# Side-chain replacements in an antibody Fv against an anti-sigma factor antagonist

The target is the anti-sigma factor antagonist from an Aeromonadales bacterium: MGISVNISGDKKTATIKVNGRFDFSLHNEFRKSYKDVDMTSGQYLVDLSGTDYLDSSALGMLLLLKEQADSQSCSVKLTGFTDEIKEILVIASFDKIFTLG

The starting Fv, with its heavy chain (HC) and light chain (LC) each numbered sequentially, is: VH: EVQLQESGPSLVKPSQTLSLTCSVTGDALISLIISWIRKFPGNKLEYMGYIDIFDNTLYHPSLKSRISITRDTSKNQHYLQLSSVTTEDTATYYCANMQLDYWGEGTLVTVSA VL: DIVLTQSPATLSVTPGDSVSLSCRASQSIDDNLHWYQQKSHESPRLLIKYATTLQSGIPSRFSGSGSGTDFTLSINSVETEDFGMYFCQQDYKELPTFGGGTKLEIK

Co-folded model of the target and the binder:
């Protein structure tokens, strides 16, 4: 359970996988997964295939990642989510600021 | 840019309900979770609570029996109600985003007989 | 409850002086400590996020350090516009709490 991170060999993609409930209990681990990533003009992939629960704390955590990504000229893509989680993301208008895949 | 503005009466009598509105405008409307914070005359700040996009609330434990935070998505407004006020509720009330990096101007509410 | 204790309560300095403001947490909060400035008749302004990260538009004379329980906001060569209140805030727990503040005033 928790967060796992993989940085691609070319250092242009950081994949952050969330396992278990994506709620406040993951806030420190989620931030630690990206805070020291030194990447420019790359992509953050947030893999939500390991979770079926996402709340408002998780939405805030994703927005903080977006702030860092923007400062690095990086994009953020959310992927692997269930249809139920996709509805939450769309209700929050995250389809307008993230790439949903 | 996000803009927040508090509005409501500046004077409330003891035992009444304090009611404030936070009006939100700007480019970050999509998932804005609005928090309420107050600053007492001695410069002490207290986080009061929030309501999220699913209408779930978090309240400061000491206020839980008296506080109600609600929102109207169609108007981009958030509301604070604090019942049974006393003079100890005199403070400047702020609304802010969840990350607490955008704050309204604040509104002073005086509770006095 | 996580209590944040700021010291000193008041700091009187002359413009050009360098100063350090302290914030101590009642338990470890890792780096979940943020610094705000509030001038008279203004709303709080975020200066430093996560103990050390200077926010956009904030002058480089401000810096933050510390982790765990002991945190410091440093102002190198204070300017007249810097006078006002300074607050630390934690979000290690879901309910944020604030320190009691340090007033930075002209000597």
């Amino acid at each position: 359970m928790g967060i796992s991170v993989n940085i691609s060999g070319d250092k242009k993609t950081a994949t952050i996988k969330v396992n278990g409930r994506f709620d406040f209990s993951l806030h420190n681990e989620f931030r630690k997964s990206y805070k020291d990533v030194d990447m420019t003009s790359g992509q953050y992939l947030v893999d939500l295939s390991g979770t079926d629960y996402l709340d408002s704390s998780a939405l805030g955590m994703l927005l903080l990642l977006k702030e860092q990504a923007d400062s690095q000229s990086c994009s953020v893509k959310l992927t692997g989510f269930t249809d139920e989680i996709k509805e939450i993301l769309v209700i929050a208008s995250f389809d307008k600021i993230f790439t949903l895949g | 840019e996000v803009q927040l503005q508090e509005s409501g009466p500046s004077l409330v009598k003891p035992s009444q309900t304090l009611s404030l509105t936070c009006s939100v405008t700007g480019d970050a409307l999509i998932s804005l979770i609005i928090s309420w914070i107050r600053k007492f005359p001695g410069n002490k700040l207290e986080y009061m609570g929030y309501i999220d996009i699913f209408d779930n609330t978090l309240y400061h434990p000491s206020l839980k029996s008296r506080i109600s935070i609600t929102r109207d998505t169609s108007k981009n407004q958030h509301y604070l109600q604090l019942s049974s006020v006393t003079t100890e509720d005199t403070a400047t009330y702020y609304c802010a985003n969840m990350q607490l990096d955008y704050w309204g101007e604040g509104t002073l509410v005086t509770v006095s007989a | 409850d996580i209590v944040l204790t700021q010291s000193p309560a008041t700091l009187s300095v002359t413009p050009g002086d360098s100063v350090s403001l302290s914030c101590r947490a009642s338990q470890s909060i890792d780096d979940n400590l943020h610094w705000y400035q509030q001038k008279s008749h203004e709303s709080p302004r975020l200066l430093i996020k996560y103990a050390t990260t200077l926010q956009s538009g904030i002058p480089s004379r401000f810096s933050g350090s510390g982790s765990g329980t002991d945190f410091t906001l440093s102002i190198n060569s204070v300017e007249t516009e810097d006078f006002g209140m300074y607050f630390c805030q934690q979000d290690y727990k879901e309910l944020p709490t604030f320190g009691g503040g340090t007033k930075l005033e002209i000597k």

All structures and effects on binding here are computed, and none has been tested experimentally.

## Trial 1: HC I53L

HC Ile53, in CDR-H2, only grazes target Leu59 and Ala92. HC I53L, when placed in the starting design, leaves predicted binding about where it was. The leucine rests against target Leu59, but trading one aliphatic shape for another probably changes too little to matter. The starting design remains the running best.

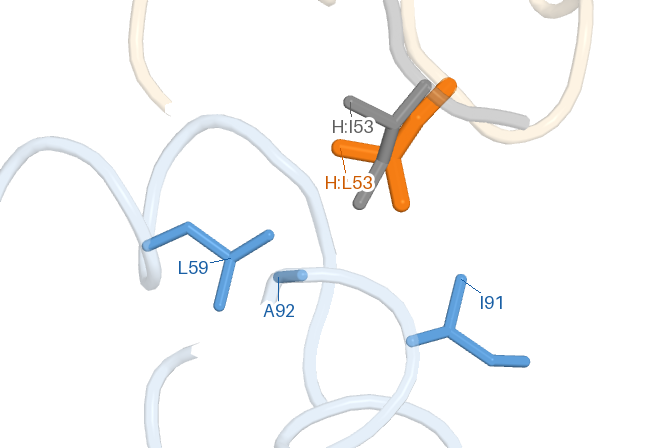
HC I53L is shown near target Leu59, Ile91 and Ala92, with the old side chain gray, the new one orange and target residues blue. In every panel, a dashed line is a polar contact in that particular model; the text counts only contacts that most of the models share.

## Trial 2: HC F54L and HC Q99D

HC Phe54, in CDR-H2, lies against target Ile88, while HC Gln99, in CDR-H3, brushes target Gly60, Leu63 and Leu64. Scoring HC F54L with HC Q99D suggests far poorer binding. The variant has no reliably modeled placement, so its contacts cannot be read. Shrinking a hydrophobic contact and putting a carboxylate beside leucines could each be costly. Neither replacement is kept.

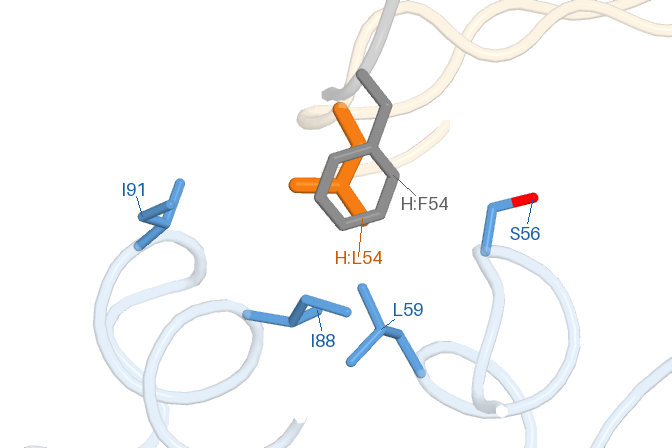
HC F54L is shown with target Ser56, Leu59, Ile88 and Ile91.

## Trial 3: HC I53V and LC N32D

HC Ile53 lightly touches target Leu59 and Ala92, and LC Asn32, in CDR-L1, hydrogen-bonds to target Asn28. Bearing HC I53V and LC N32D, the binder is predicted to bind less strongly. The valine meets target Ala92, but the aspartate only skims target His27, Asn28 and Arg31. A third consecutive acid after LC Asp30 and Asp31 may be unfavorable, although the valine could share the blame. Both are dropped.

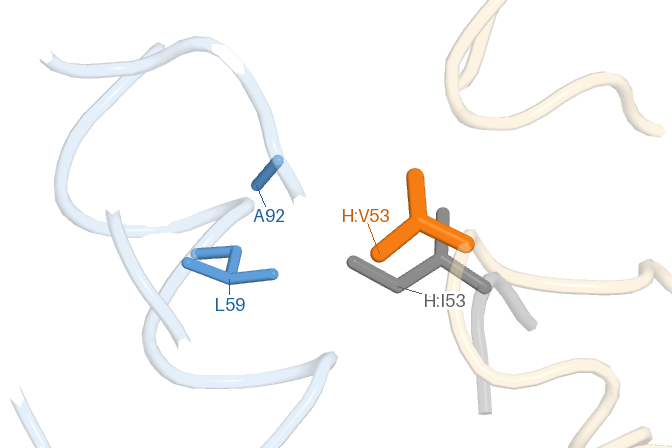
HC I53V is shown with target Leu59 and Ala92.

## Trial 4: HC L100F and LC K49R

HC Leu100, in CDR-H3, has no persistent target contact, while the framework residue LC Lys49 forms a salt bridge with target Glu67. HC L100F and LC K49R, when placed in the running best, favorably shift predicted binding. The arginine keeps the salt bridge and also lies against target Leu64. The phenylalanine still makes no lasting contact. The added packing may explain the gain, but an indirect effect of the ring on its loop is also possible. Both replacements are carried forward.

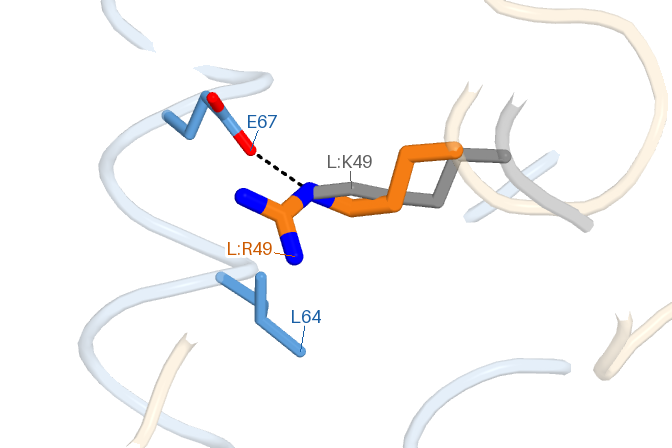
LC K49R is shown with target Leu64 and Glu67.

## Trial 5: LC D91M

LC Asp91, in CDR-L3, makes glancing contact with target Phe24 and His27. Scoring LC D91M suggests better binding. Methionine touches the same residues just as lightly, while LC Asp30 gains a hydrogen bond to target Asn28. The direct contacts do not explain the gain. A carboxylate is expensive to remove from water without a partner, so a neutral side chain may suit this aromatic neighborhood better. LC Met91 joins the running best.

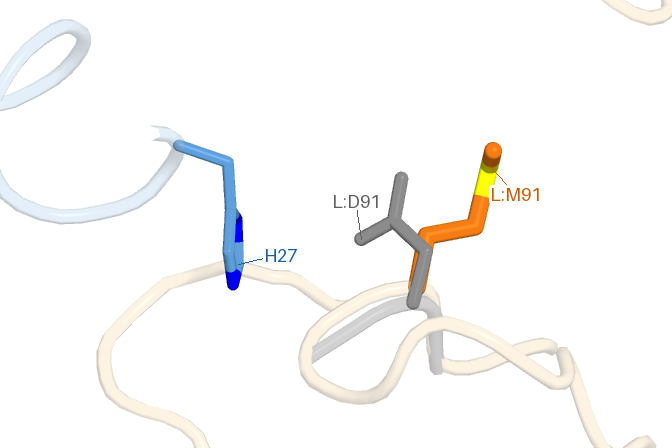
LC D91M is shown with target His27.

## Trial 6: HC D52N and LC D31Q

HC Asp52, in CDR-H2, sits against target Ser56, and LC Asp31, in CDR-L1, forms a salt bridge with target Arg31. Bearing HC D52N and LC D31Q, the binder is expected to bind much less strongly. No dependable bound arrangement emerges. Both replacements turn an acid into a neutral amide, so one or both charges may help position the binder. The running best keeps both aspartates.

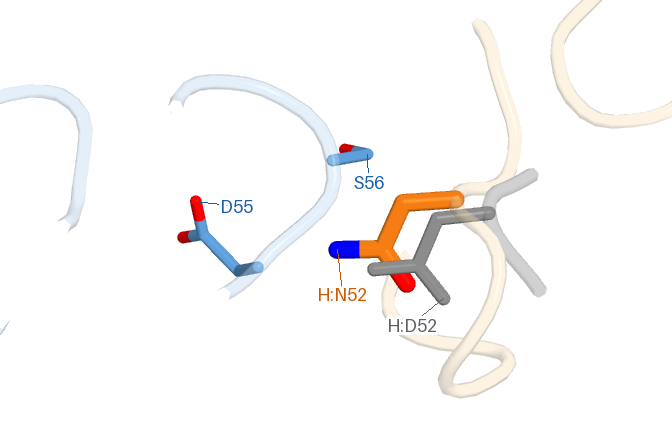
HC D52N is shown with target Asp55 and Ser56, with the variant superimposed on the earlier design's pose.

## Trial 7: LC Y50G

LC Tyr50, in CDR-L2, rests on target Arg31 and Leu64. LC Y50G, when placed in the running best, unfavorably shifts modeled binding. Glycine holds neither contact. Elsewhere, HC Leu29 reaches target Ser93 and LC Glu94 hydrogen-bonds to target Ser57, but these apparently cannot make up for the missing side chain. The tyrosine stays.

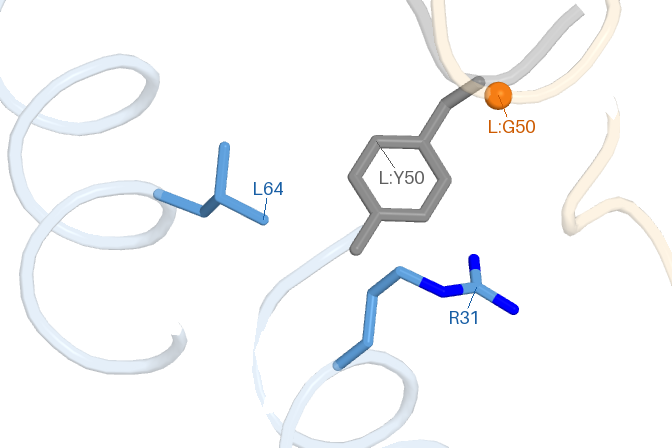
LC Y50G is shown with target Arg31 and Leu64.

## Trial 8: HC Q99S and LC Q55E

HC Gln99 now lies against target Leu63, and LC Gln55, in CDR-L2, just reaches target Glu67. Scoring HC Q99S with LC Q55E suggests much poorer binding. Neither new residue keeps a consistent target contact. Serine is probably too short to reach the helix, and the new glutamate may repel target Glu67, but the two effects cannot be separated. Both glutamines are retained.

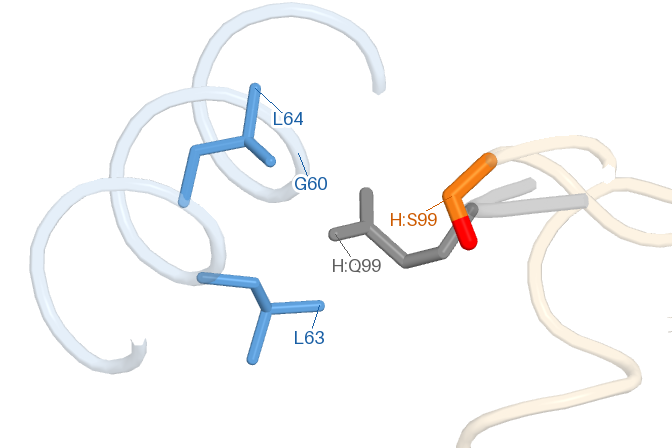
HC Q99S is shown with target Gly60, Leu63 and Leu64.

## Trial 9: HC I33R and LC R49Y

HC Ile33, in CDR-H1, abuts target Ser56, while LC Arg49 contacts target Leu64 and pairs with target Glu67. Bearing HC I33R and LC R49Y, the binder is predicted to bind far more strongly.

HC Arg33 hydrogen-bonds to target Ser56 and Ser57, and LC Tyr49 to target Glu67. New packing appears between HC Ile53 and target Ala92, HC Phe54 and target Leu59, and LC Asp31 and target Arg31, while HC Gln99 leaves target Leu63. A long hydrogen-bond donor plausibly suits the two serines better than a hydrocarbon does, though the credit belongs to the pair. Both replacements are carried forward.

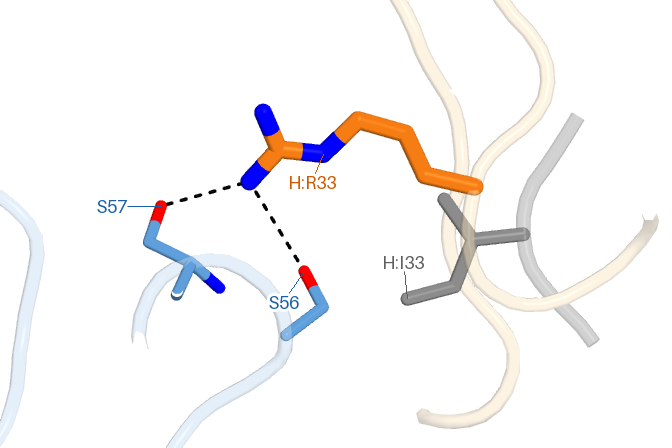
HC I33R is shown with target Ser56 and Ser57.

## Trial 10: HC I53L and LC Y49F

HC Ile53 now sits on target Ala92, and LC Tyr49 hydrogen-bonds to target Glu67. HC I53L and LC Y49F, when placed in the running best, leave computed binding essentially where it was. The leucine spans target Leu59 and Ala92, and the phenylalanine leans on target Glu67. HC Phe54 loses its packing against target Leu59, as does LC Asp31 against target Arg31. Gains and losses seem to cancel, and the running best stands.

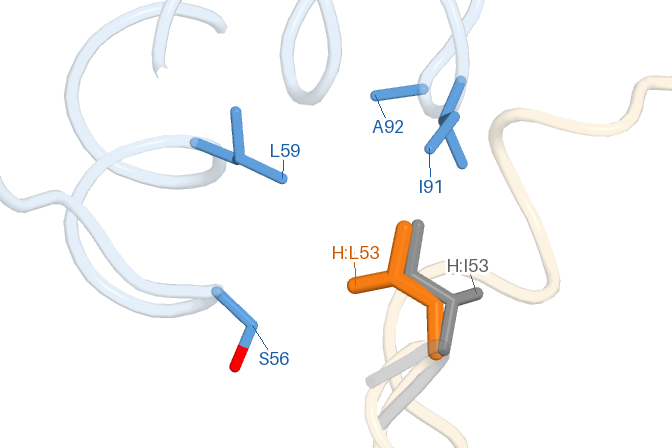
HC I53L is shown with target Ser56, Leu59, Ile91 and Ala92.

## Trial 11: HC R33Y and LC Y49F

HC Arg33 hydrogen-bonds to target Ser56 and Ser57, as LC Tyr49 does to target Glu67. Scoring HC R33Y with LC Y49F suggests far poorer binding. HC Tyr33 merely grazes target Ser56, and LC Phe49 has no stable contact. Because LC Y49F is tolerated in the previous pairing, losing the arginine's hydrogen bonds is the likelier cause. Neither replacement is kept.

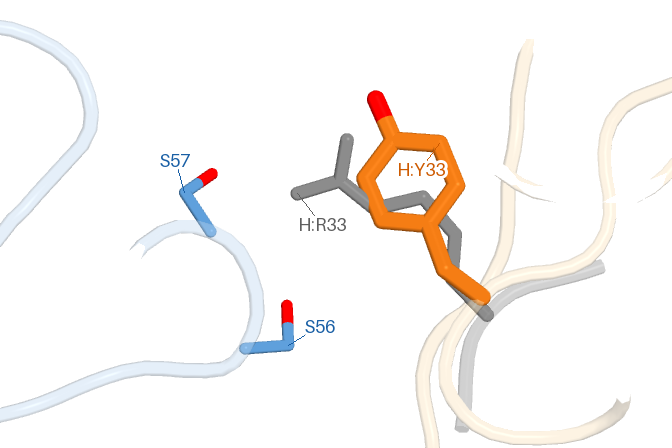
HC R33Y is shown with target Ser56 and Ser57.

## Trial 12: LC Y49F and LC Y92R

LC Tyr49 hydrogen-bonds to target Glu67, and LC Tyr92, in CDR-L3, makes a backbone hydrogen bond with target His27. Bearing LC Y49F and LC Y92R, the binder is expected to bind with roughly unchanged strength. The phenylalanine rests on target Glu67 and the arginine on target Asn28, while LC Asp31 loses its packing against target Arg31. The hydroxyl of LC Tyr49 again looks dispensable. The running best is unchanged.

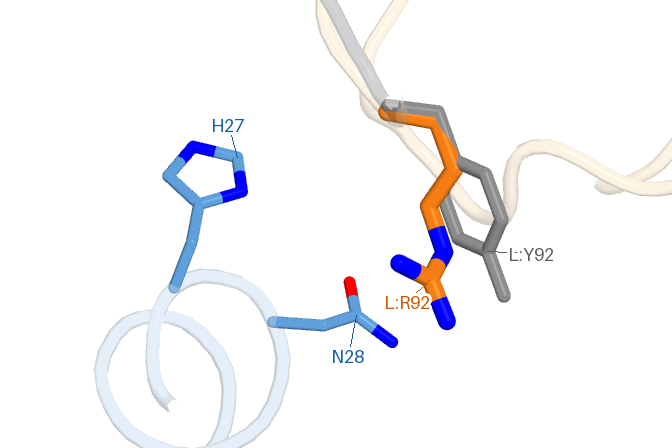
LC Y92R is shown with target His27 and Asn28.

## Trial 13: HC L29Y

HC Leu29, in CDR-H1, nestles against target Phe94 and Ile97. HC L29Y, when placed in the running best, leaves predicted binding about level. Tyrosine keeps both contacts, adds target Ser93 and forms a backbone-to-backbone hydrogen bond with target Ala92. HC Asp27 gains a salt bridge to target Lys96, and HC Ala28 and Leu32 meet target Ala92 and Leu63, respectively.

However, HC Ile53 leaves target Ala92, and LC Asn32 and Tyr49 lose their hydrogen bonds to the target. Gains on one side appear to be paid for on the other, and the leucine stays.

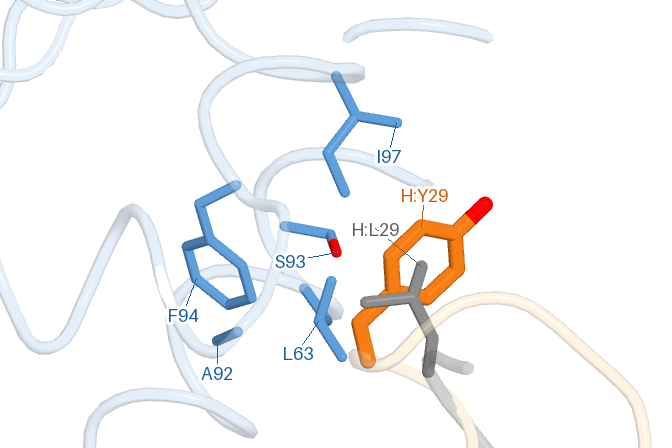
HC L29Y is shown with target Leu63, Ala92, Ser93, Phe94 and Ile97.

## Trial 14: LC D31G and LC N32H

LC Asp31 lies against target Arg31 in a salt bridge, and LC Asn32 hydrogen-bonds to target Asn28. Scoring LC D31G with LC N32H suggests largely unchanged binding. Glycine gives up the contact, but histidine preserves the hydrogen bond and fits against target His27, Asn28 and Arg31. LC Tyr92 also settles onto target Asn28. This broader packing may offset the lost salt bridge. Neither replacement is adopted.

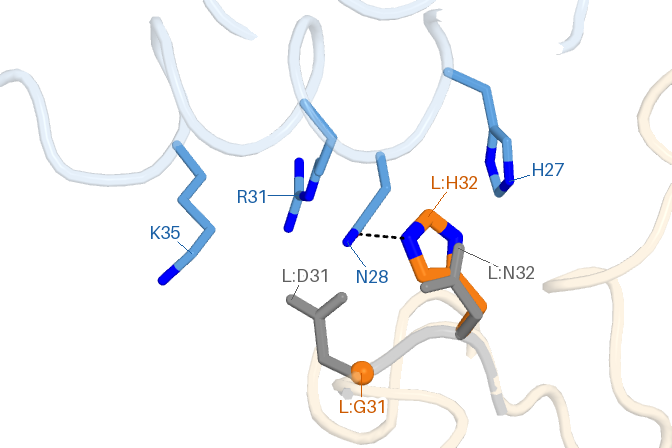
LC N32H and LC D31G are shown with target His27, Asn28, Arg31 and Lys35.

## Trial 15: HC L29W and LC Y50Q

HC Leu29 contacts target Phe94 and Ile97, and LC Tyr50 contacts target Arg31 and Leu64. Bearing HC L29W and LC Y50Q, the binder is predicted to bind about as strongly as before. Tryptophan covers target Leu63, Ser93 and Ile97, while glutamine lies along target Arg31 and hydrogen-bonds to it. Unlike glycine, glutamine still engages that arginine, which may be why it is tolerated. The running best stands.

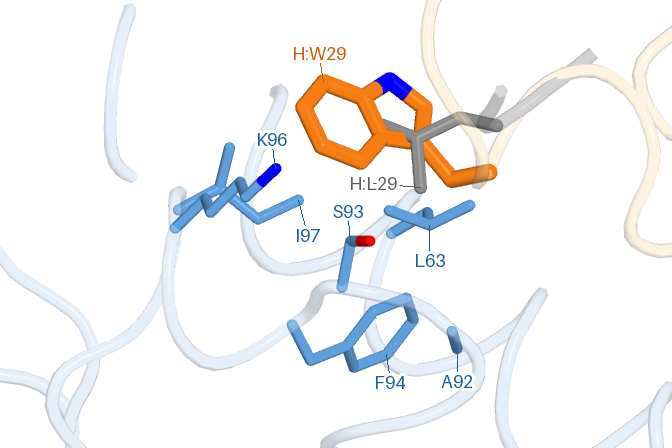
HC L29W is shown with target Leu63, Ala92, Ser93, Phe94, Lys96 and Ile97.

## Trial 16: LC D30G

LC Asp30, in CDR-L1, hydrogen-bonds to target Asn28 and forms a salt bridge with target Lys32. LC D30G, when placed in the running best, leaves modeled binding much where it was. Both contacts vanish, and target Asn28 also loses its hydrogen bond with LC Asn32 while gaining packing from LC Tyr92. These polar contacts may be worth little more than the interactions with water they displace. The aspartate is retained.

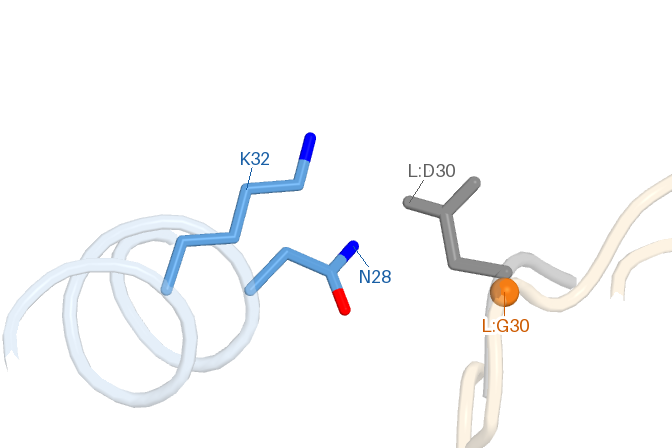
LC D30G is shown with target Asn28 and Lys32.

## The final design

The overall best comes from trial 9 and is predicted to bind far better than the start, with a confidently modeled interface. It carries HC I33R, HC L100F, LC K49Y (by way of arginine) and LC D91M.

Its sequence is: VH: EVQLQESGPSLVKPSQTLSLTCSVTGDALISLRISWIRKFPGNKLEYMGYIDIFDNTLYHPSLKSRISITRDTSKNQHYLQLSSVTTEDTATYYCANMQFDYWGEGTLVTVSA VL: DIVLTQSPATLSVTPGDSVSLSCRASQSIDDNLHWYQQKSHESPRLLIYYATTLQSGIPSRFSGSGSGTDFTLSINSVETEDFGMYFCQQMYKELPTFGGGTKLEIK

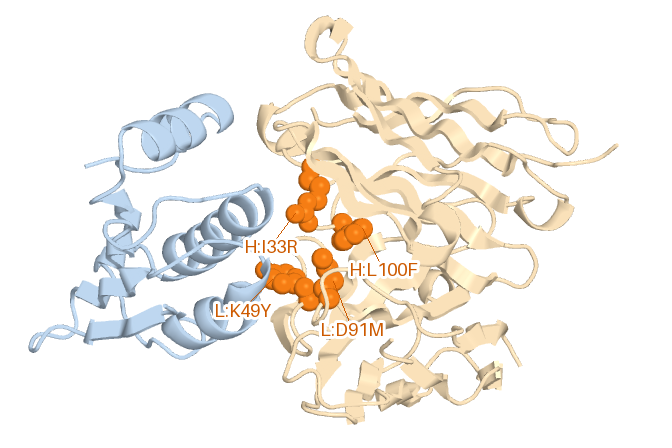
The whole final complex is shown with the target pale blue, the binder pale orange and side chains that differ from the start as orange spheres.

## What this target wants from a binder

At target Ser56 and Ser57, the predictions favor hydrogen-bonding partners: arginine at HC 33, alongside HC Asp52. The nonpolar surface of target Leu59, Ile88, Ala92, Phe94 and Ile97 is met by hydrophobic HC Leu29, Leu32, Ile53 and Phe54, and larger rings at HC 29 bring no net gain. HC Met98 rests on target Gly60, while HC Gln99 hydrogen-bonds to that glycine's backbone and reaches target Leu64.

On the light chain, the predictions favor an aromatic ring at LC 49 facing target Glu67, a side chain at LC 50 long enough to engage target Arg31, and methionine over aspartate at LC 91. The polar contacts of LC 30 to 32 appear more exchangeable.

The predictions argue against glycine at LC 50 and, very likely, tyrosine at HC 33. With less certainty, because the replacements come in pairs, they also discourage shrinking HC Phe54 or Gln99, neutralizing HC Asp52, and adding acids at HC 99, LC 32 or LC 55.